The site on DarT, an ssDNA thymidine ADP-ribosyltransferase family protein from Bacillota, posed a mixed chemical problem. It was rich in tyrosines, whose broad rings invite nonpolar contact while their hydroxyls seek hydrogen bonds, and charged side chains lay among them. A binder had to cover the rings without stranding the polar groups.

Target sequence: MRNAVNEYGVRFLLHFTQASNLSSIFEHGILPITVLQSRRMAYNWNDTYRFDGCHNASCFSVEVPNYKMFYKYRYQNPQLDWVVLGIKKELLWEKDCAFCVENAASTSITQTSIESRKGIQAFRRLYDQFPNKPTRRELNLPTAVPTNPQAEVLVFGNVEPSYIFSVCFEDTILRDKYRQYAPNTVNVEIQKWLYEPRHDYEYWR

Starting 70-residue minibinder: MSISEMKDILWDIHFDVDMSIKKLDKERANPGESNESGLSPSESLVVTKILKVLKKDVWELIQELSKEEQ

Co-folded model of the target and the binder:
């Protein structure tokens, strides 16, 4: 796994969350819904729980956010502040991961076994050409960026705070409001591109 | 079709409408650059108003469908 990840030049994973969760995340880590429920931790989840049966996993993206999913969450509660976390790529070989070539809740994904979405071959499928789409080269996709912009990594179990290397805000207002919750070991950044669609979004309608 | 599937379609529509509004706003802010829409500034403003109403209506439909889910 480590060699395959490095072959594609993957630098990091991303996780988006409500900015109000930062204190809990840096104390307890990124926790699956099942753990949050068992501890009776109050997160403002305005979306329905995932119906794919993977409530014991947290959702991550490789190199770029799932901008459609992020858009949906941001618009469901426009009064909530959102943040993007930079996650160490070591997660991909140190944790139990499933690789979804498109949105994990999609019918084509939910009809497959979780075990068939694990391992090096499942990771490599993130970079396969998609049928009836322009090639990766025609879309001008960087080597490390998955083909489908809705590709996801499901990570089973808890993700410890030590995997978080960066907290990325959309603007200075959000950064100044929430930076006190980031420990000194974590980079605090402004990265507006993380809050925008991928450049090829028109081909993924 | 399930309520969940209908909501996914509506979220895709909401996203596309919002991107169209942003494109039109950008075109009006940058006169003299390439104009993909082919609209005059006054036409662009009218279409933007229509798209904003559509975006609001789609959002309200999503909220109504969410109330039907328990």
């Amino acid at each position: 796994m480590r060699n395959a990840v490095n072959e594609y030049g993957v630098r990091f994973l991303l996780h988006f969350t409500q900015a109000s969760n930062l204190s809990s995340i840096f104390e307890h880590g990124i926790l699956p819904i099942t753990v949050l429920q068992s501890r009776r931790m109050a997160y403002n989840w305005n979306d329905t729980y995932r119906f794919d049966g993977c409530h014991n996993a947290s959702c991550f993206s490789v190199e770029v956010p799932n901008y459609k999913m992020f858009y949906k969450y941001r618009y469901q509660n426009p009064q909530l502040d959102w943040v993007v976390l930079g996650i160490k790529k070591e997660l991909l070989w140190e944790k139990d991961c499933a690789f979804c070539v498109e949105n994990a809740a999609s019918t084509s994904i939910t009809q497959t076994s979780i075990e068939s979405r694990k391992g090096i071959q499942a990771f490599r499928r993130l970079y396969d050409q998609f049928p009836n789409k322009p090639t990766r080269r025609e879309l001008n996709l960087p080597t490390a960026v998955p083909t489908n912009p809705q590709a996801e990594v499901l990570v089973f179990g808890n993700v410890e705070p030590s995997y978080i290397f960066s907290v990325c805000f959309e603007d200075t207002i959000l950064r100044d409001k929430y930076r006190q919750y980031a420990p000194n070991t974590v980079n605090v950044e402004i990265q507006k591109w993380l809050y925008e669609p991928r450049h090829d979004y028109e081909y993924w309608r | 079709m399930s309520i969940s599937e209908m909501k996914d379609i509506l979220w895709d529509i909401h996203f596309d409408v919002d991107m169209s509004i942003k494109k039109l706003d950008k075109e009006r802010a940058n006169p003299g650059e390439s104009n993909e829409s082919g609209l005059s500034p006054s036409e662009s403003l009218v279409v933007t108003k229509i798209l904003k109403v559509l975006k609001k209506d789609v959002w309200e439909l999503i909220q109504e469908l969410s109330k039907e889910e328990q």

The target presented Y67, K68, Y71, K72, Y75, Q76, Y201 and E202 on helices, and F51, P197, W204 and R205 on loops. The binder met this surface mainly with its first helix, while K55 on its second helix rested against target Y75. All structures and outcomes here were computed, from predicted complexes assessed at their interface, and none was measured.

## Step 1: F15S and D16W

Binder F15 lay against target Y67, Y71, P197 and Y201, and its neighbour D16 formed a salt bridge with target R205. With both mutated, the design came out behind the start in the prediction.

S15 reached only Y71, while W16 lay along Y201, E202 and R205 with no salt bridge. Binder M19 gained contact with Y67, and binder S20 hydrogen-bonded to Y201. These gains apparently did not make up for the lost nonpolar bulk at 15, the lost charge pair, or both.

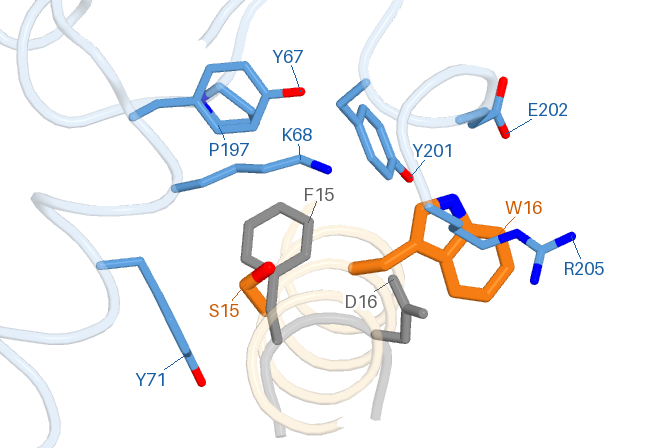
F15S and D16W near Y67, Y71, Y201 and R205, with old side chains in gray, new ones in orange and target residues in blue. Each close-up shows one of several predicted models, with close polar atoms joined by dashes; the description keeps to bonds found in a majority of the models.

## Step 2: F15H and V17A

Histidine replaced the binder's F15 among the target tyrosines, and alanine replaced V17, which had no lasting contact with the target. The modelled interface deteriorated.

H15 kept Y67, Y71 and Y201 and hydrogen-bonded to Y67, but lost P197. Binder W59 gained a hydrogen bond to the backbone of target Q76, while D16 fitted less closely against R205 and K55 left Y75. A polar ring may have been costly to bury here, though V17A was not tested separately.

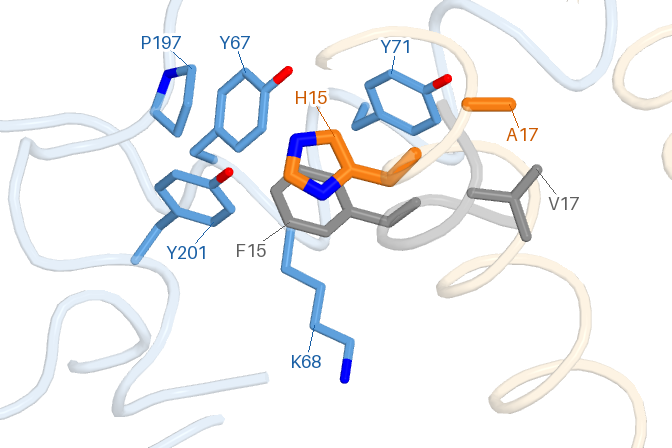
The F15H and V17A variant, shown at target Y67, Y71, P197 and Y201.

## Step 3: F15D and D18E

This step put a carboxylate in place of binder F15 and lengthened D18, which touched and hydrogen-bonded to target Y71. The variant was expected to be a much weaker binder.

No reliable arrangement of the complex emerged, so its contacts could not be read. Removing water from a charge among aromatic rings is expensive, which made F15D the likelier cause.

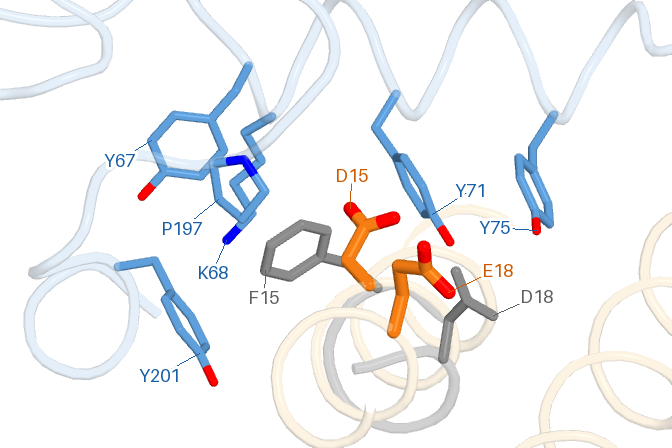
F15D and D18E beside target Y67, Y71, Y75 and Y201.

## Step 4: H14K and V17A

Binder H14, on the first helix, lay against target Y71 and Y75 and hydrogen-bonded to Y71. It became lysine, alongside the off-interface V17A. The prediction was essentially unchanged, and the starting design remained the running best.

K14 kept contact and hydrogen bonding with Y71, now through the backbone too, although both it and binder K55 lost Y75. A flexible polar side chain seemed able to stand in for histidine as long as Y71 retained a partner.

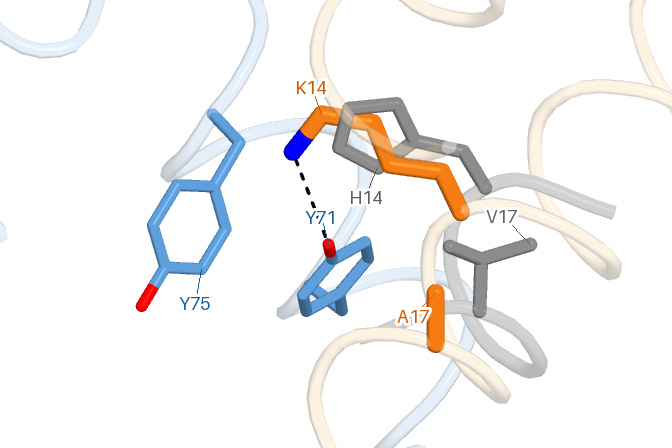
The H14K and V17A variant, shown at target Y71 and Y75.

## Step 5: H14F and F15A

Phenylalanine replaced H14, the binder's hydrogen-bonding partner for target Y71, while F15 was cut back from its tyrosine surroundings to alanine. The design fell far behind in the prediction.

The complex could not be modelled with confidence. Plausibly, a ring at 14 could not replace the bulk lost at 15, and it also removed a polar group from beside Y71.

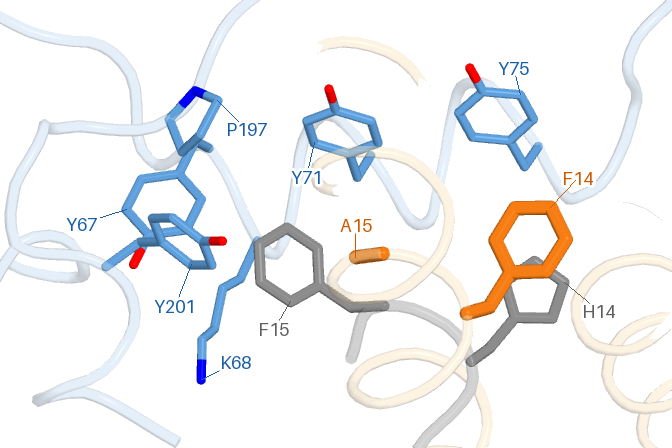
H14F and F15A near target Y67, Y71, Y75 and Y201.

## Step 6: F15L and S66Y

Leucine took over from binder F15 against target Y67, Y71, P197 and Y201, and tyrosine replaced S66, which sat on the second helix without engaging the target. The modelled interface improved, and this design became the running best.

L15 touched only Y67 and Y71, while Y66 reached across to hydrogen-bond with target Q76. Unlike serine, histidine, aspartate or alanine, leucine kept position 15 both bulky and nonpolar. The gain could have come from that fit, from the second helix's new anchor, or from both.

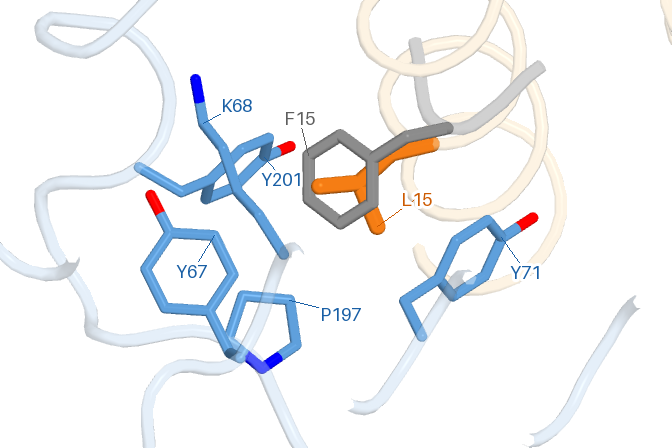
F15L among target Y67, K68, Y71, P197 and Y201.

## Step 7: H14F and Y66K

In the new running best, binder H14 still hydrogen-bonded to target Y71 and touched Y75, and Y66 bonded to target Q76. Mutating both gave a design expected to bind far more weakly.

F14 kept contact with both tyrosines but could not hydrogen-bond, and K66 no longer held the target. Binder D18 and K55 picked up hydrogen bonds to Y71 and Y75 respectively. These seemed poor compensation for the polar links lost at 14 and 66.

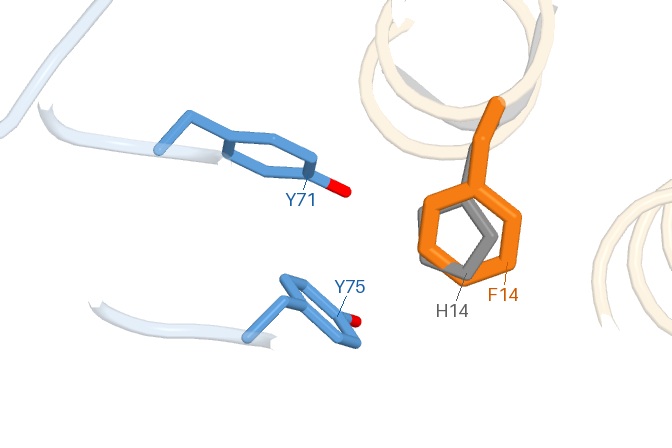
H14F against target Y71 and Y75.

## Step 8: D8R and Y66F

Binder D8, which only grazed target K72, became arginine, and Y66 lost the hydroxyl it offered to target Q76. This pair came out behind the running best in the prediction.

Neither R8 nor F66 settled against the target. The ring alone apparently could not hold Q76, and a positive charge near K72 may have added repulsion.

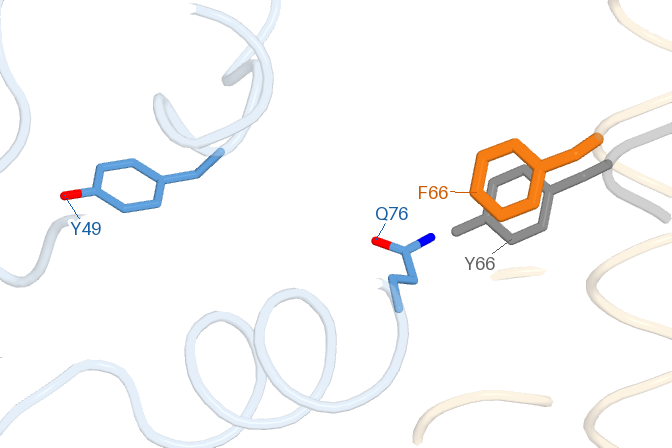
Y66F with target Y49 and Q76.

## Step 9: D16N and K23L

Binder D16 still formed its salt bridge with target R205. K23, paired with target E202 at the start, by now merely brushed Y201. With asparagine and leucine in their places, the modelled interface deteriorated sharply.

N16 made only glancing contact with Y201 and R205, and L23 made none that lasted. Removing both charges may have loosened this end of the first helix, but the step could not show which mattered.

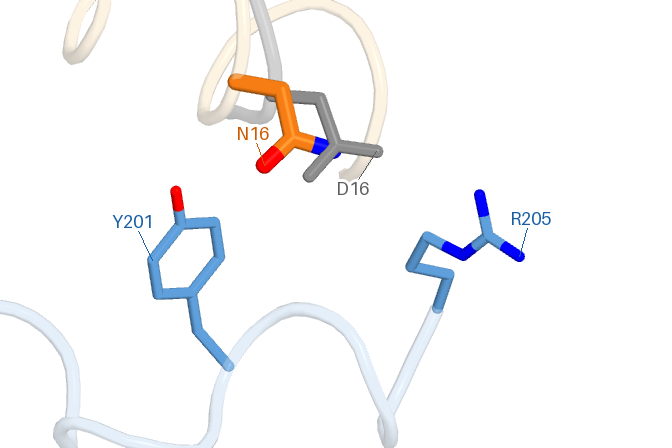
D16N near target Y201 and R205.

## Step 10: D18P and Y66F

Proline replaced binder D18, which rested against target Y71, and phenylalanine replaced Y66, the partner of target Q76. The prediction put this variant far behind.

It yielded no trustworthy bound structure. Proline lacks the backbone NH that a helix needs, so it probably distorted the main binding helix, on top of the missing hydroxyl at 66.

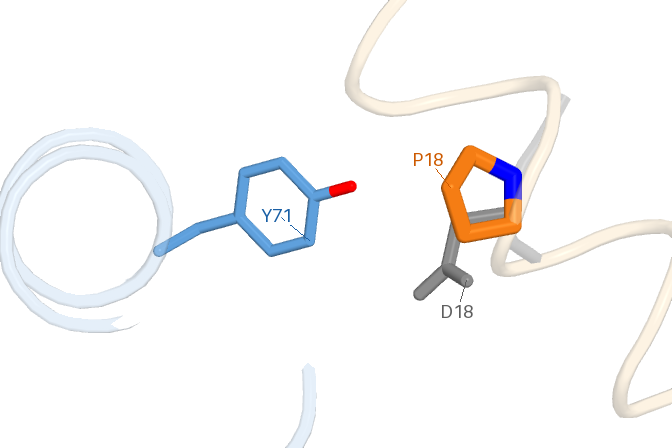
D18P beside target Y71, with the variant laid onto the earlier design's pose.

## Step 11: K23R and Y66F

Binder K23, in slight contact with target Y201, became arginine, and Y66 again gave up the hydroxyl that bonded to target Q76. The result was expected to be a weaker binder.

R23 only skimmed E202, and F66 again failed to engage. Since K23R preserved the charge, the loss of the Q76 hydrogen bond, shared with step 8, was the simpler explanation.

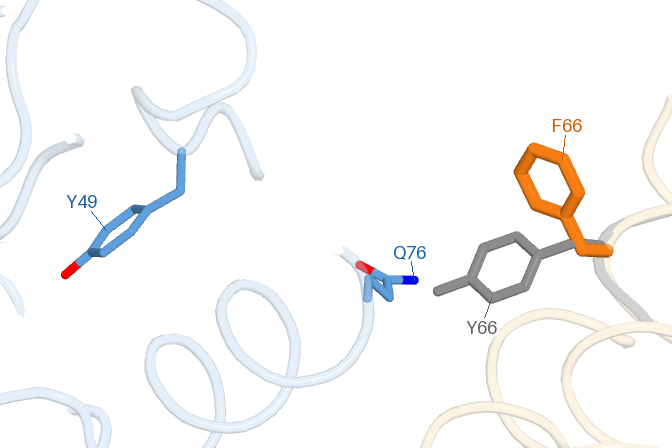
Y66F alongside target Y49 and Q76.

## Step 12: D8Q and W11F

Binder W11 spanned target Y71, K72, Y75 and Q76, while D8 lay at the fringe of K72. After both mutations, the design trailed the running best by a wide margin in the prediction.

F11 retained K72 and Q76 but lost both tyrosines. Q8 gained a hydrogen bond to K72, and binder H14 one to Y75. The smaller ring most likely left a gap that added hydrogen bonds could not make good.

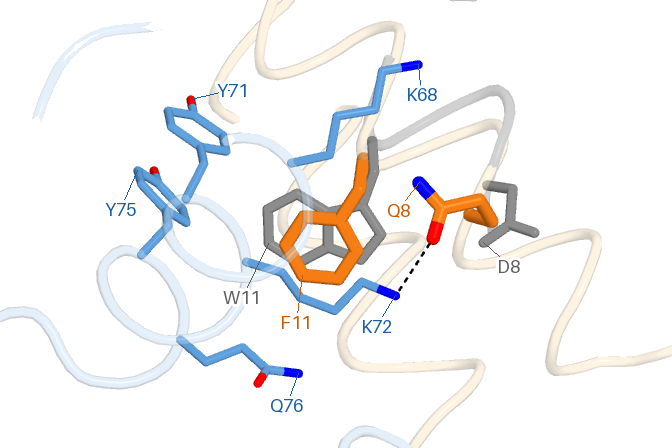
W11F and D8Q facing target Y71, K72, Y75 and Q76.

## Step 13: H14W and D18I

Binder H14 and D18 sat a helical turn apart, both touching target Y71, with H14 also hydrogen-bonding to it and reaching Y75. Tryptophan and isoleucine in these positions gave a much weaker predicted binder.

Its placement on the target was too uncertain to interpret. The larger, greasier pair may have crowded Y71 and deprived its hydroxyl of a suitable partner.

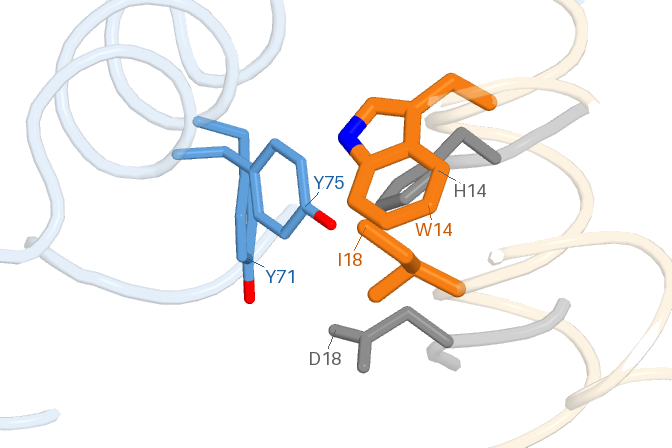
H14W and D18I near target Y71 and Y75.

## Step 14: G32S and E60K

Neither G32, in the binder's loop, nor E60, on its second helix, had a persistent contact with the target. The mutated design came out ahead in the prediction and became the running best.

S32 and K60 also stayed clear of the target, so contacts did not explain the gain. An effect on the binder's own conformation or charge balance was possible.

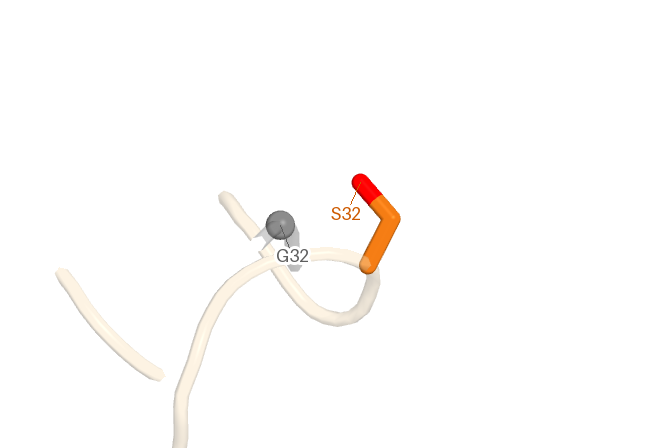
G32S, with no target residue close enough to be drawn.

## Step 15: D18L and Y66I

Aliphatic side chains replaced binder D18, beside target Y71, and Y66, hydrogen-bonded to target Q76. The modelled interface deteriorated relative to the step 14 design.

L18 touched Y71 and Y75, and I66 touched Q76 without a hydrogen bond. Binder D8 gained a salt bridge with K72, and hydrogen bonds formed from the L15 backbone to Y71 and from W59 to the Y75 backbone. However, binder K55 lost its side-chain contact with Y75, as did W59 with Y75 and Q76. The second helix seemed less well seated without Y66, though D18L may have contributed.

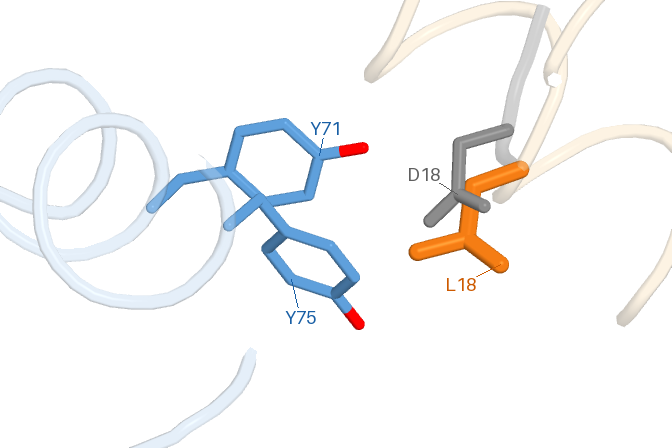
D18L against target Y71 and Y75.

## Step 16: D16N and K56E

Binder D16, salt-bridged to target R205, again became asparagine, this time with a charge reversal at K56, a second-helix residue that did not engage the target. The design was expected to be a stronger binder and became the running best.

N16 rested against Y201, binder D12 gained contact with R205, and E56 remained off the interface. The salt bridge at 16 was thus dispensable in this setting. The contrast with step 9 might reflect keeping K23, adding E56 or carrying the step 14 mutations, so D16N alone could not be credited.

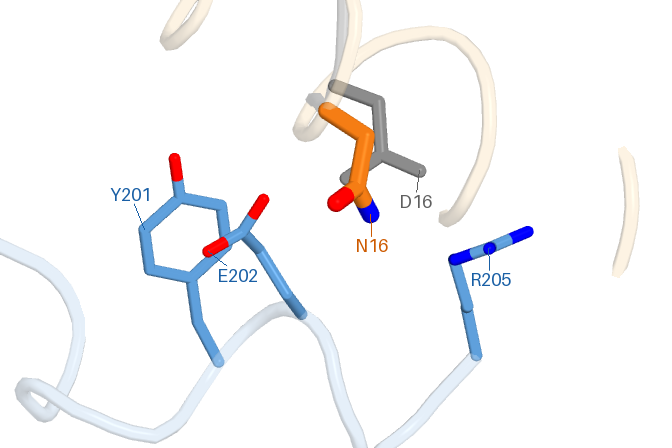
D16N with target Y201, E202 and R205.

## The final design and what the target wants

The step 16 design was the best overall. It carried F15L, D16N, G32S, K56E, E60K and S66Y, finished far ahead of the start in the prediction, and had a confidently modelled interface.

Final sequence: MSISEMKDILWDIHLNVDMSIKKLDKERANPSESNESGLSPSESLVVTKILKVLKEDVWKLIQELYKEEQ

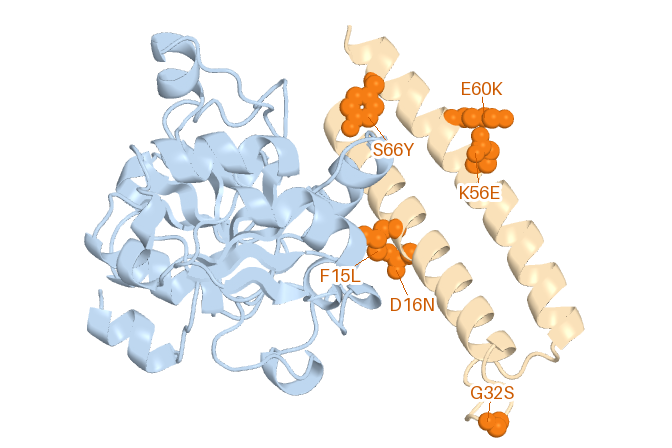
The final complex, with the target in pale blue, the binder in pale orange and side chains that differ from the start as orange spheres.

Although every step changed a pair of residues, the predictions taken together favored a nonpolar core on the binder's first helix: a large ring at 11 spanning target Y71, K72, Y75 and Q76, and a bulky hydrophobe such as leucine at 15 against Y67 and Y71. M19, never varied, covered P197 and Y201.

Around that core they favored polar residues: histidine or lysine at 14 to hydrogen-bond with Y71, aspartate at 18 beside it, and asparagine or aspartate at 16 facing Y201 and R205. Binder D12, also untested, paired with target K68. On the second helix, K55 and W59 lay against Y75, and the preferred residue at 66 was tyrosine, able to hydrogen-bond with target Q76.

The predictions went against designs with a smaller ring at 11, phenylalanine or tryptophan at 14, small or polar residues at 15, proline or aliphatic residues at 18, leucine at 23, or any tested replacement for Y66. New contacts elsewhere repeatedly failed to offset such changes.